# Mutating a minibinder against an IF5A domain protein

The target was a translation elongation factor IF5A C-terminal domain-containing protein from an unclassified *Panagrolaimus*.

Target sequence: MSEDTDSVYYCSASLISKRGLIVLNKRPCRVSEIKEEDGKVHMVAHDILIEDKEYQSTFASDDEVGVPVVDRKNYQLQKIIKGKTLLLKSDDGKEKEMALPIGDLGEEIQRAFEKYGKEVMVLVISWENEEAAISFKAPEEDEGEMYDEEEE

Starting binder sequence: MIYIKNEKFPMQEFPSGNEAVVFVKFLTRKGSERARAIWYDKNGFKRENDLYFKNYRLFMRVRRFLFMIQ

The predicted pose of the binder on its target:
């Protein structure tokens, strides 16, 4: 019998849907594929904090699985330090640092910050003392609209 | 998507009602007496329903009626 904590609760594996959250290998994951066959549930899921980390698992339909209770919070981007570290500010004024995401997301955040400065908001997901920047919002973040006169 | 707003934990989102109910039951184990379900109907209108717990049962308020859903 698994016991709830403030960050994990439990349910039958059969209750997990595509796009739902599940703890796999002690990691908080989002399910991308799910198949039920012969009393079993086959899942493909991706770590929500670590990019490009995939897990596959099979459960009996009545197996007990954990579901993470996650926090989602937006921060104002203050500075990008040496191209590797985000300086973020919460709505209560407290600052924090965290790693710039590797890959396309990090490049897009840098580009947005160069254009819009502190109007960039970074979405941070956290679970059990781990966190990651997973998306951002800016006034004119439009990947398909690049006009010379809009470079003002 | 169905969102469960509550007083003890960050708002959670769920792709199904069954998953949302599991979270609401977790809230009752943590001592919560109520929560608020937020979802969008087929016309895109935001809908909100209060959820209440009494005697190990879950109720949803619809207008002046309470409906047991667990």

All structures and binding changes described here were computed, not measured.

## Step 1: Binder positions 12, 13 and 19

Checked in silico, glutamine 12 to methionine, glutamate 13 to threonine and glutamate 19 to arginine looked like a large downgrade. No reliable complex emerged. Originally, Gln12 hydrogen-bonded to the target's Val70 backbone, Glu13 formed salt bridges with target Arg30 and Arg72, and Glu19 hydrogen-bonded to target Ser17. Any of these polar links could have mattered.

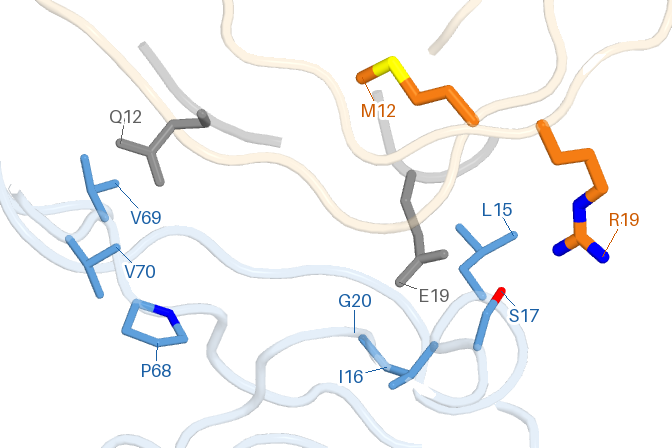
Arg19 and Met12 overlaid on the earlier pose near target Ser17 and Val70, with old side chains gray, new ones orange and target residues blue. In every panel, a dashed line is a polar contact in that particular model; the text follows the consensus of the predictions, so the two can differ.

## Step 2: Binder positions 12 and 14

For glutamine 12 to valine with phenylalanine 14 to isoleucine, the predicted binding verdict was much worse. The pose became uncertain. Both strand residues had met the target, Gln12 packing against its Val69 and Phe14 grazing its Tyr9, and shorter, branched replacements may not have reached as far.

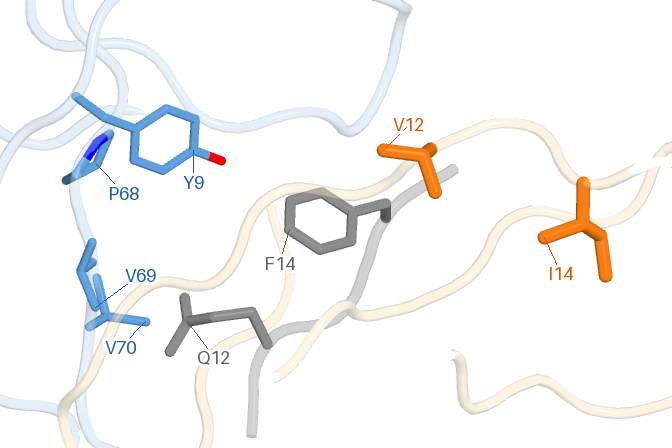
Val12 and Ile14 overlaid on the earlier pose near target Tyr9, Val69 and Val70.

## Step 3: Binder positions 17, 32 and 56

Glycine 17 to alanine, serine 32 to alanine and tyrosine 56 to glutamine were predicted to strengthen binding. None touched the target steadily before or after, and binder Pro15 lost its packing against target Ser17, so contacts did not explain the gain. Alanine may have steadied the first helix better than glycine. All three mutations entered the working design.

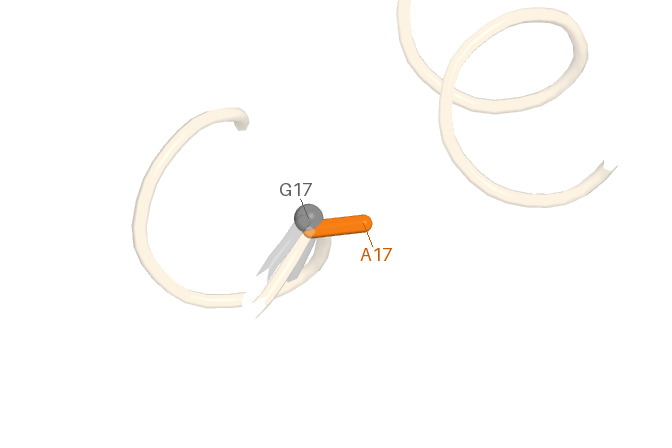
Glycine 17 to alanine, with no target residue close enough to draw.

## Step 4: Binder positions 12, 19 and 23

Glutamine 12 to tryptophan, glutamate 19 to valine and phenylalanine 23 to tryptophan seemed to hurt predicted binding badly. The binder could not be placed reliably. Valine lacked Glu19's hydrogen-bonding group, while the tryptophans may have crowded target Val69 and Tyr9, where Gln12 and Phe23 had rested.

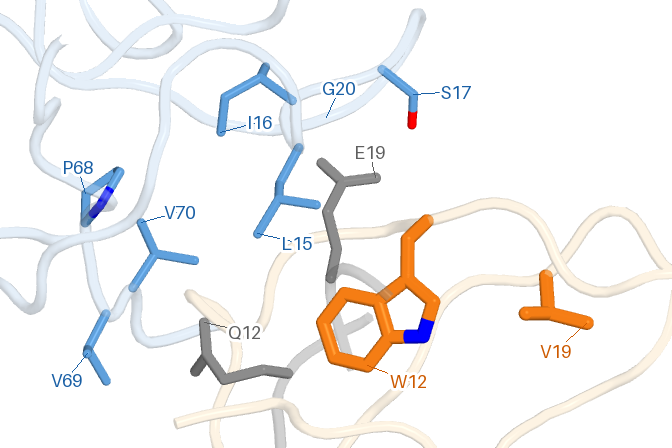
Val19 and Trp12 overlaid on the earlier pose near target Ser17 and Val69.

## Step 5: Binder positions 16 and 19

Serine 16 to methionine with glutamate 19 to leucine made the modelled binder far less potent. No dependable pose remained. Ser16 had only brushed target Ser17, whereas Glu19 had hydrogen-bonded to it and packed against target Leu15 and Ile16. Leucine could plausibly replace the packing, but not the hydrogen bonds.

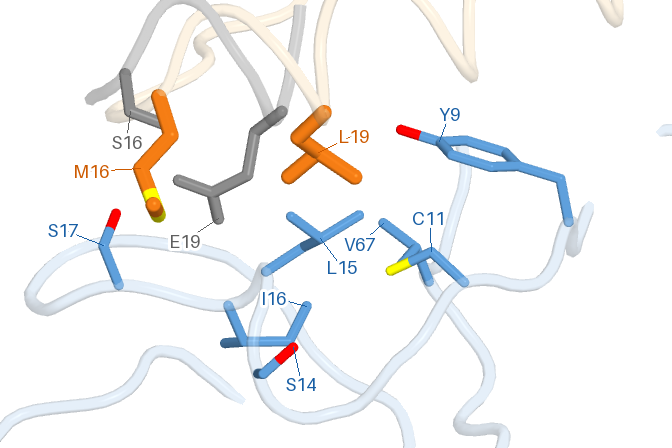
Leu19 and Met16 overlaid on the earlier pose near target Leu15, Ile16 and Ser17.

## Step 6: Binder positions 5 and 29

After lysine 5 to arginine and arginine 29 to tyrosine, the binder showed a loss in predicted affinity. Position 5 made no steady contact either way. Neutral Tyr29 gave up the salt bridge to target Asp4, and binder Phe26, a helical turn away, lost its packing against target Asp4 and Val69. Arg29 may have held this end of the helix down.

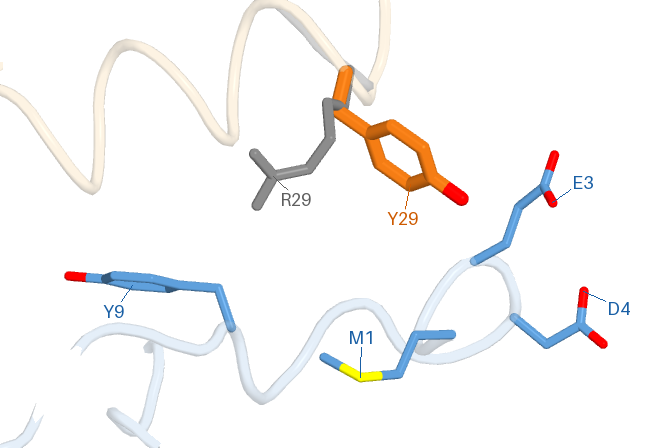
Arginine 29 to tyrosine near target Asp4 and Tyr9.

## Step 7: Binder positions 5, 15 and 26

Lysine 5 to aspartate, proline 15 to arginine and phenylalanine 26 to arginine looked like a major downgrade in silico. The complex was unresolved. Pro15 had lain against target Arg19 and Gly20, and Phe26 against target Asp4, Tyr9 and Val69. The new arginines may have met like charge and a largely nonpolar surface, respectively.

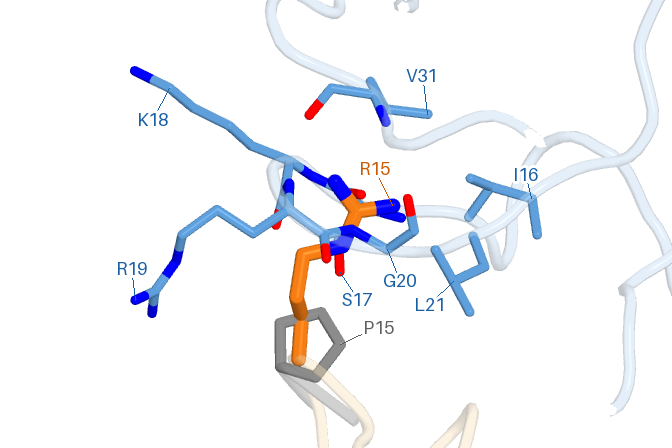
Arg15 overlaid on the earlier pose near target Lys18, Arg19 and Gly20.

## Step 8: Binder positions 13, 15 and 29

The computed verdict on glutamate 13 to tryptophan, proline 15 to glutamate and arginine 29 to asparagine was much weaker binding. Trp13 packed against target Val70 and Arg72 but formed no salt bridges. Glu15 traded contact with target Gly20 for Ser17, and Asn29 scarcely reached target Asp4. New packing apparently could not replace the charge pairs.

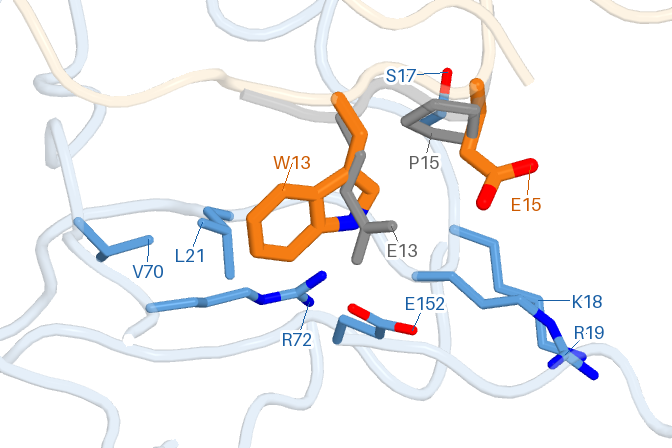
Trp13 and Glu15 near target Ser17, Arg19, Val70 and Arg72.

## Step 9: Binder positions 26 and 36

Phenylalanine 26 to valine with arginine 36 to lysine was predicted to weaken binding sharply. The binding mode became doubtful. Arg36 had made no steady target contact, so the likelier cause was valine's inability to span target Asp4, Tyr9 and Val69 as the ring had.

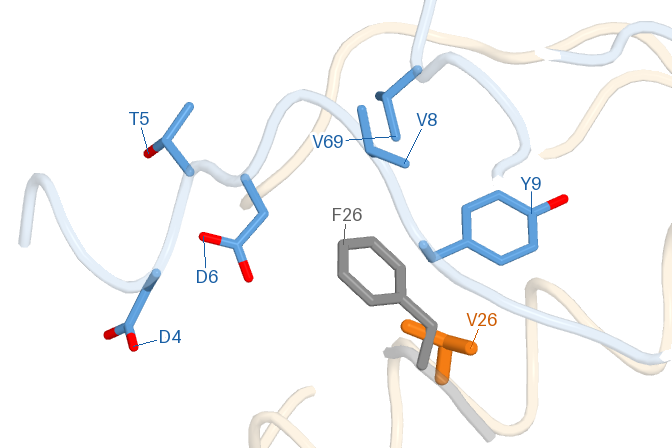
Phenylalanine 26 to valine near target Asp4, Tyr9 and Val69.

## Step 10: Binder positions 5 and 30

Lysine 5 to glutamine with lysine 30 to alanine seemed very damaging to predicted binding. No convincing pose was found. Lys5 had no lasting partner on the target, but Lys30 had paired with target Asp6, a salt bridge alanine could not form.

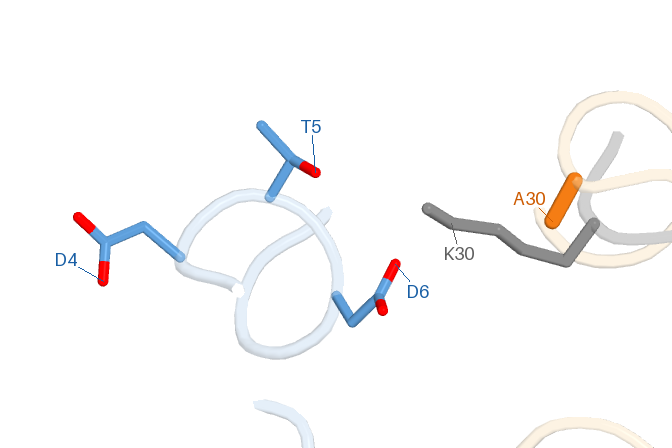
Lysine 30 to alanine near target Asp4, Thr5 and Asp6.

## Step 11: Binder positions 13 and 19

Glutamate 13 to leucine with glutamate 19 to tyrosine left the binder far less potent in the model. Its placement was unreliable. The carboxylates that had engaged target Arg30, Arg72 and Ser17 were both gone, and their contributions could not be separated.

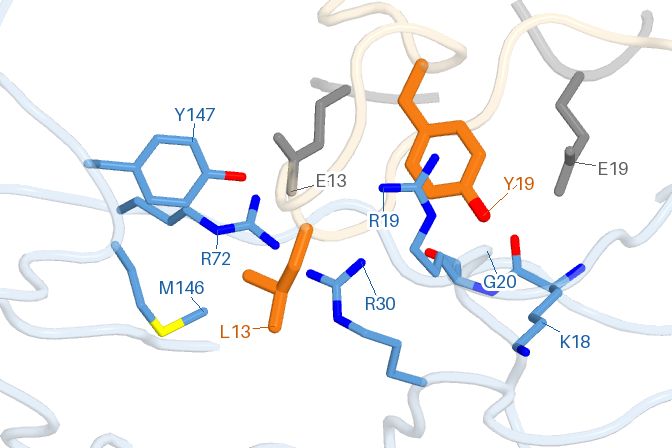
Tyr19 and Leu13 overlaid on the earlier pose near target Arg19, Arg30 and Arg72.

## Step 12: Binder positions 15 and 18

After proline 15 to threonine and asparagine 18 to tryptophan, predicted affinity fell far below the working design's. Thr15 gained a hydrogen bond to target Ser17 but lost the packing against target Arg19 and Gly20. Trp18, like asparagine, only grazed target Leu15. Proline's fit or rigidity may have been worth more than the new bond.

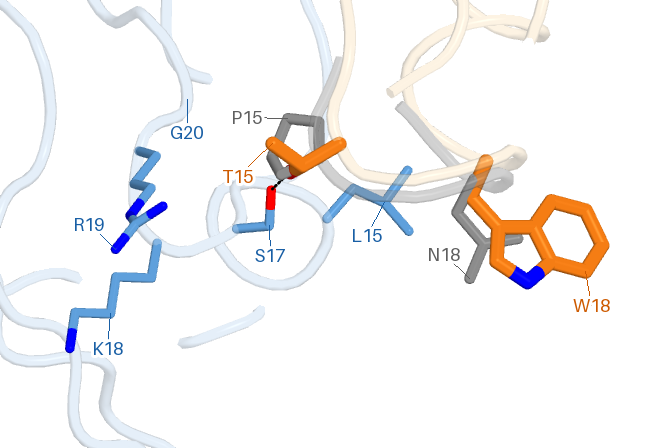
Thr15 and Trp18 near target Leu15, Ser17, Arg19 and Gly20.

## Step 13: Binder positions 25 and 28

Checked in silico, lysine 25 to glutamate with threonine 28 to isoleucine looked like a large upgrade. Neither position touched the target steadily before or after, leaving no direct explanation. Both lay in the helix carrying Phe26 and Arg29 and may have stabilized it. The pair joined the working design.

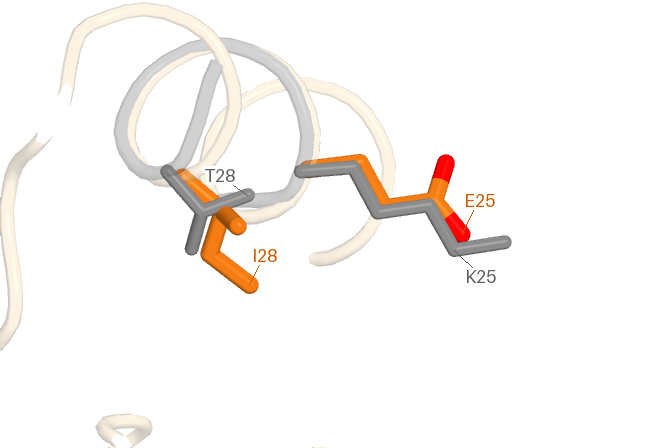
Glu25 and Ile28, with no target residue close enough to draw.

## Step 14: Binder positions 1 and 26

For methionine 1 to glutamine with phenylalanine 26 to glutamine, the predicted verdict was much worse binding. The pose could not be trusted. Met1 had packed against target Arg19, and Phe26 against target Asp4, Tyr9 and Val69. Polar amides were probably poor substitutes for these hydrophobic groups.

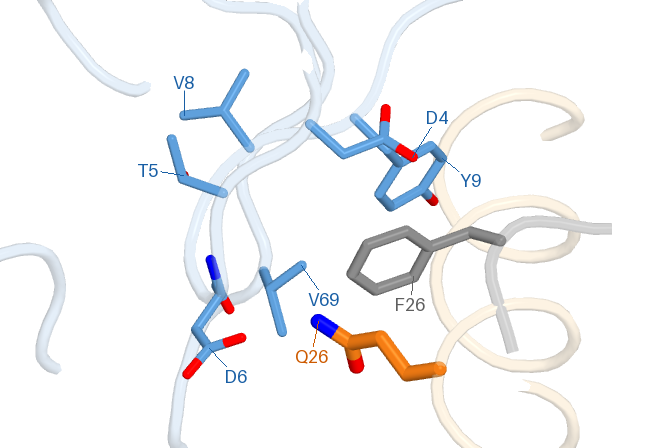
Gln26 overlaid on the earlier pose near target Asp4, Tyr9 and Val69.

## Step 15: Binder positions 1 and 13

Methionine 1 to glutamine with glutamate 13 to valine was predicted to weaken binding greatly. Gln1 lost hold of target Arg19. Val13 only brushed target Arg72 and Tyr147, leaving Arg30 and Arg72 without the binder's countercharge.

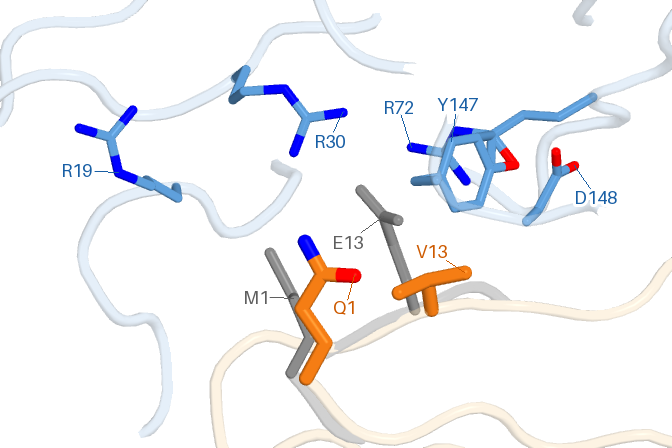
Val13 and Gln1 near target Arg19, Arg30, Arg72 and Tyr147.

## Step 16: Binder positions 9 and 13

Phenylalanine 9 to leucine with glutamate 13 to isoleucine seemed to hurt modelled binding severely. Leu9 hardly reached target Asp6 and Val69, where the ring had packed, and binder Asn18 lost contact with target Leu15. Ile13 still packed against target Arg72 but lost both salt bridges, suggesting that packing was insufficient there.

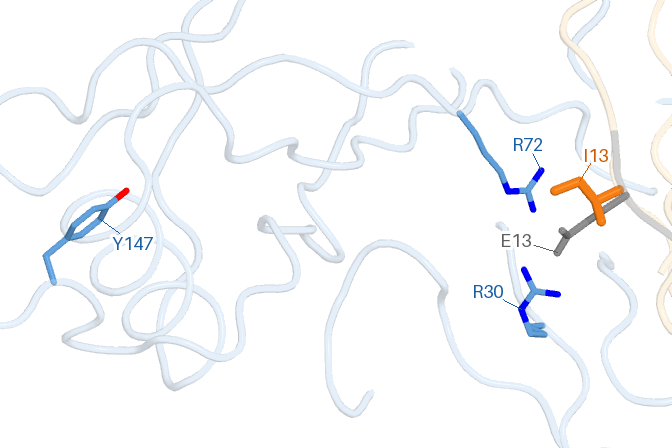
Glutamate 13 to isoleucine near target Arg30 and Arg72.

## Step 17: Binder positions 9, 10 and 26

Phenylalanine 9 to valine, proline 10 to histidine and phenylalanine 26 to valine made the binder far less potent by prediction. No credible complex formed. Both rings that had met target Val69 were removed, along with the proline that had rested against target Asp71, probably stripping away too much packing.

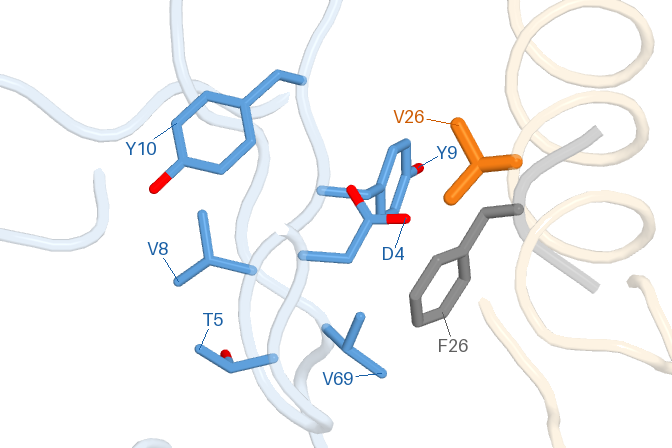
Val26 overlaid on the earlier pose near target Tyr9 and Val69.

## Step 18: Binder positions 5 and 13

After lysine 5 to leucine and glutamate 13 to aspartate, predicted affinity roughly matched the working design's. Position 5 still made no steady contact. The shorter Asp13 stopped packing against target Arg72 but kept the salt bridges to Arg30 and Arg72, suggesting that charge mattered more than length. The mutations were not kept.

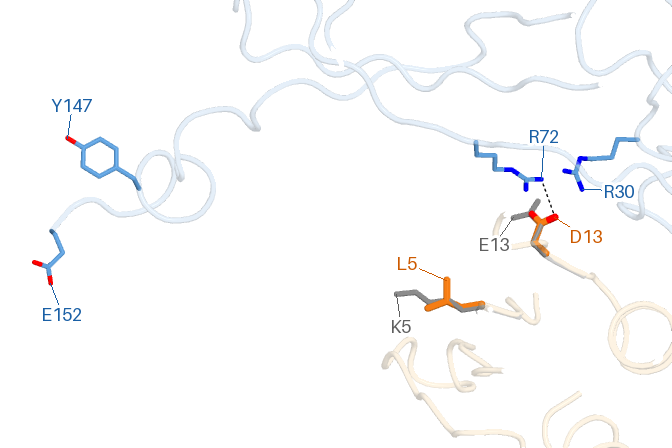
Asp13 and Leu5, shown with target Arg30 and Arg72.

## What the predictions favored

The best design combined the mutations of steps 3 and 13 and was predicted to bind far better than the start, in a confidently modelled complex.

Final binder sequence: MIYIKNEKFPMQEFPSANEAVVFVEFLIRKGAERARAIWYDKNGFKRENDLYFKNQRLFMRVRRFLFMIQ

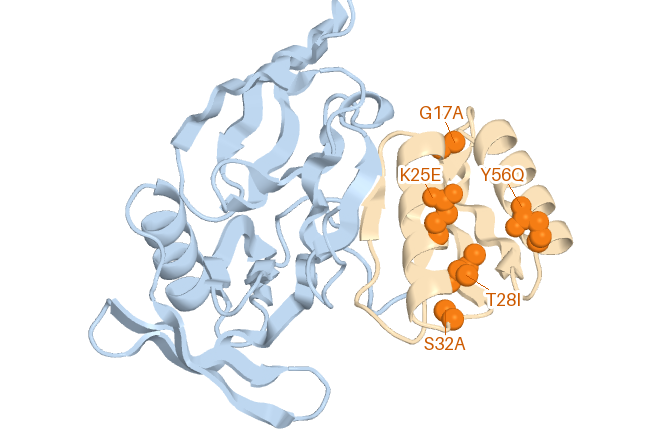
The final complex, with the target pale blue, the binder pale orange and the side chains changed from the start as orange spheres.

Because mutations came in groups, individual preferences were inferred. The predictions favored an acid at binder position 13 for target Arg30 and Arg72, Glu19 and Gln12 for hydrogen bonds to target Ser17 and Val70, and basic side chains at 29 and 30 for target Asp4 and Asp6. They also favored binder phenylalanines 9, 23 and 26, with Val22, over the target's Tyr9 and Val69 patch, and compact Pro15 against target Arg19 and Gly20.

The changes to avoid were neutralizing the charged anchors, shrinking the rings or making them polar, and swapping hydrogen-bonding groups for hydrophobic bulk. Both predicted gains came from leaving the contact residues intact and mutating positions with no steady hold on the target.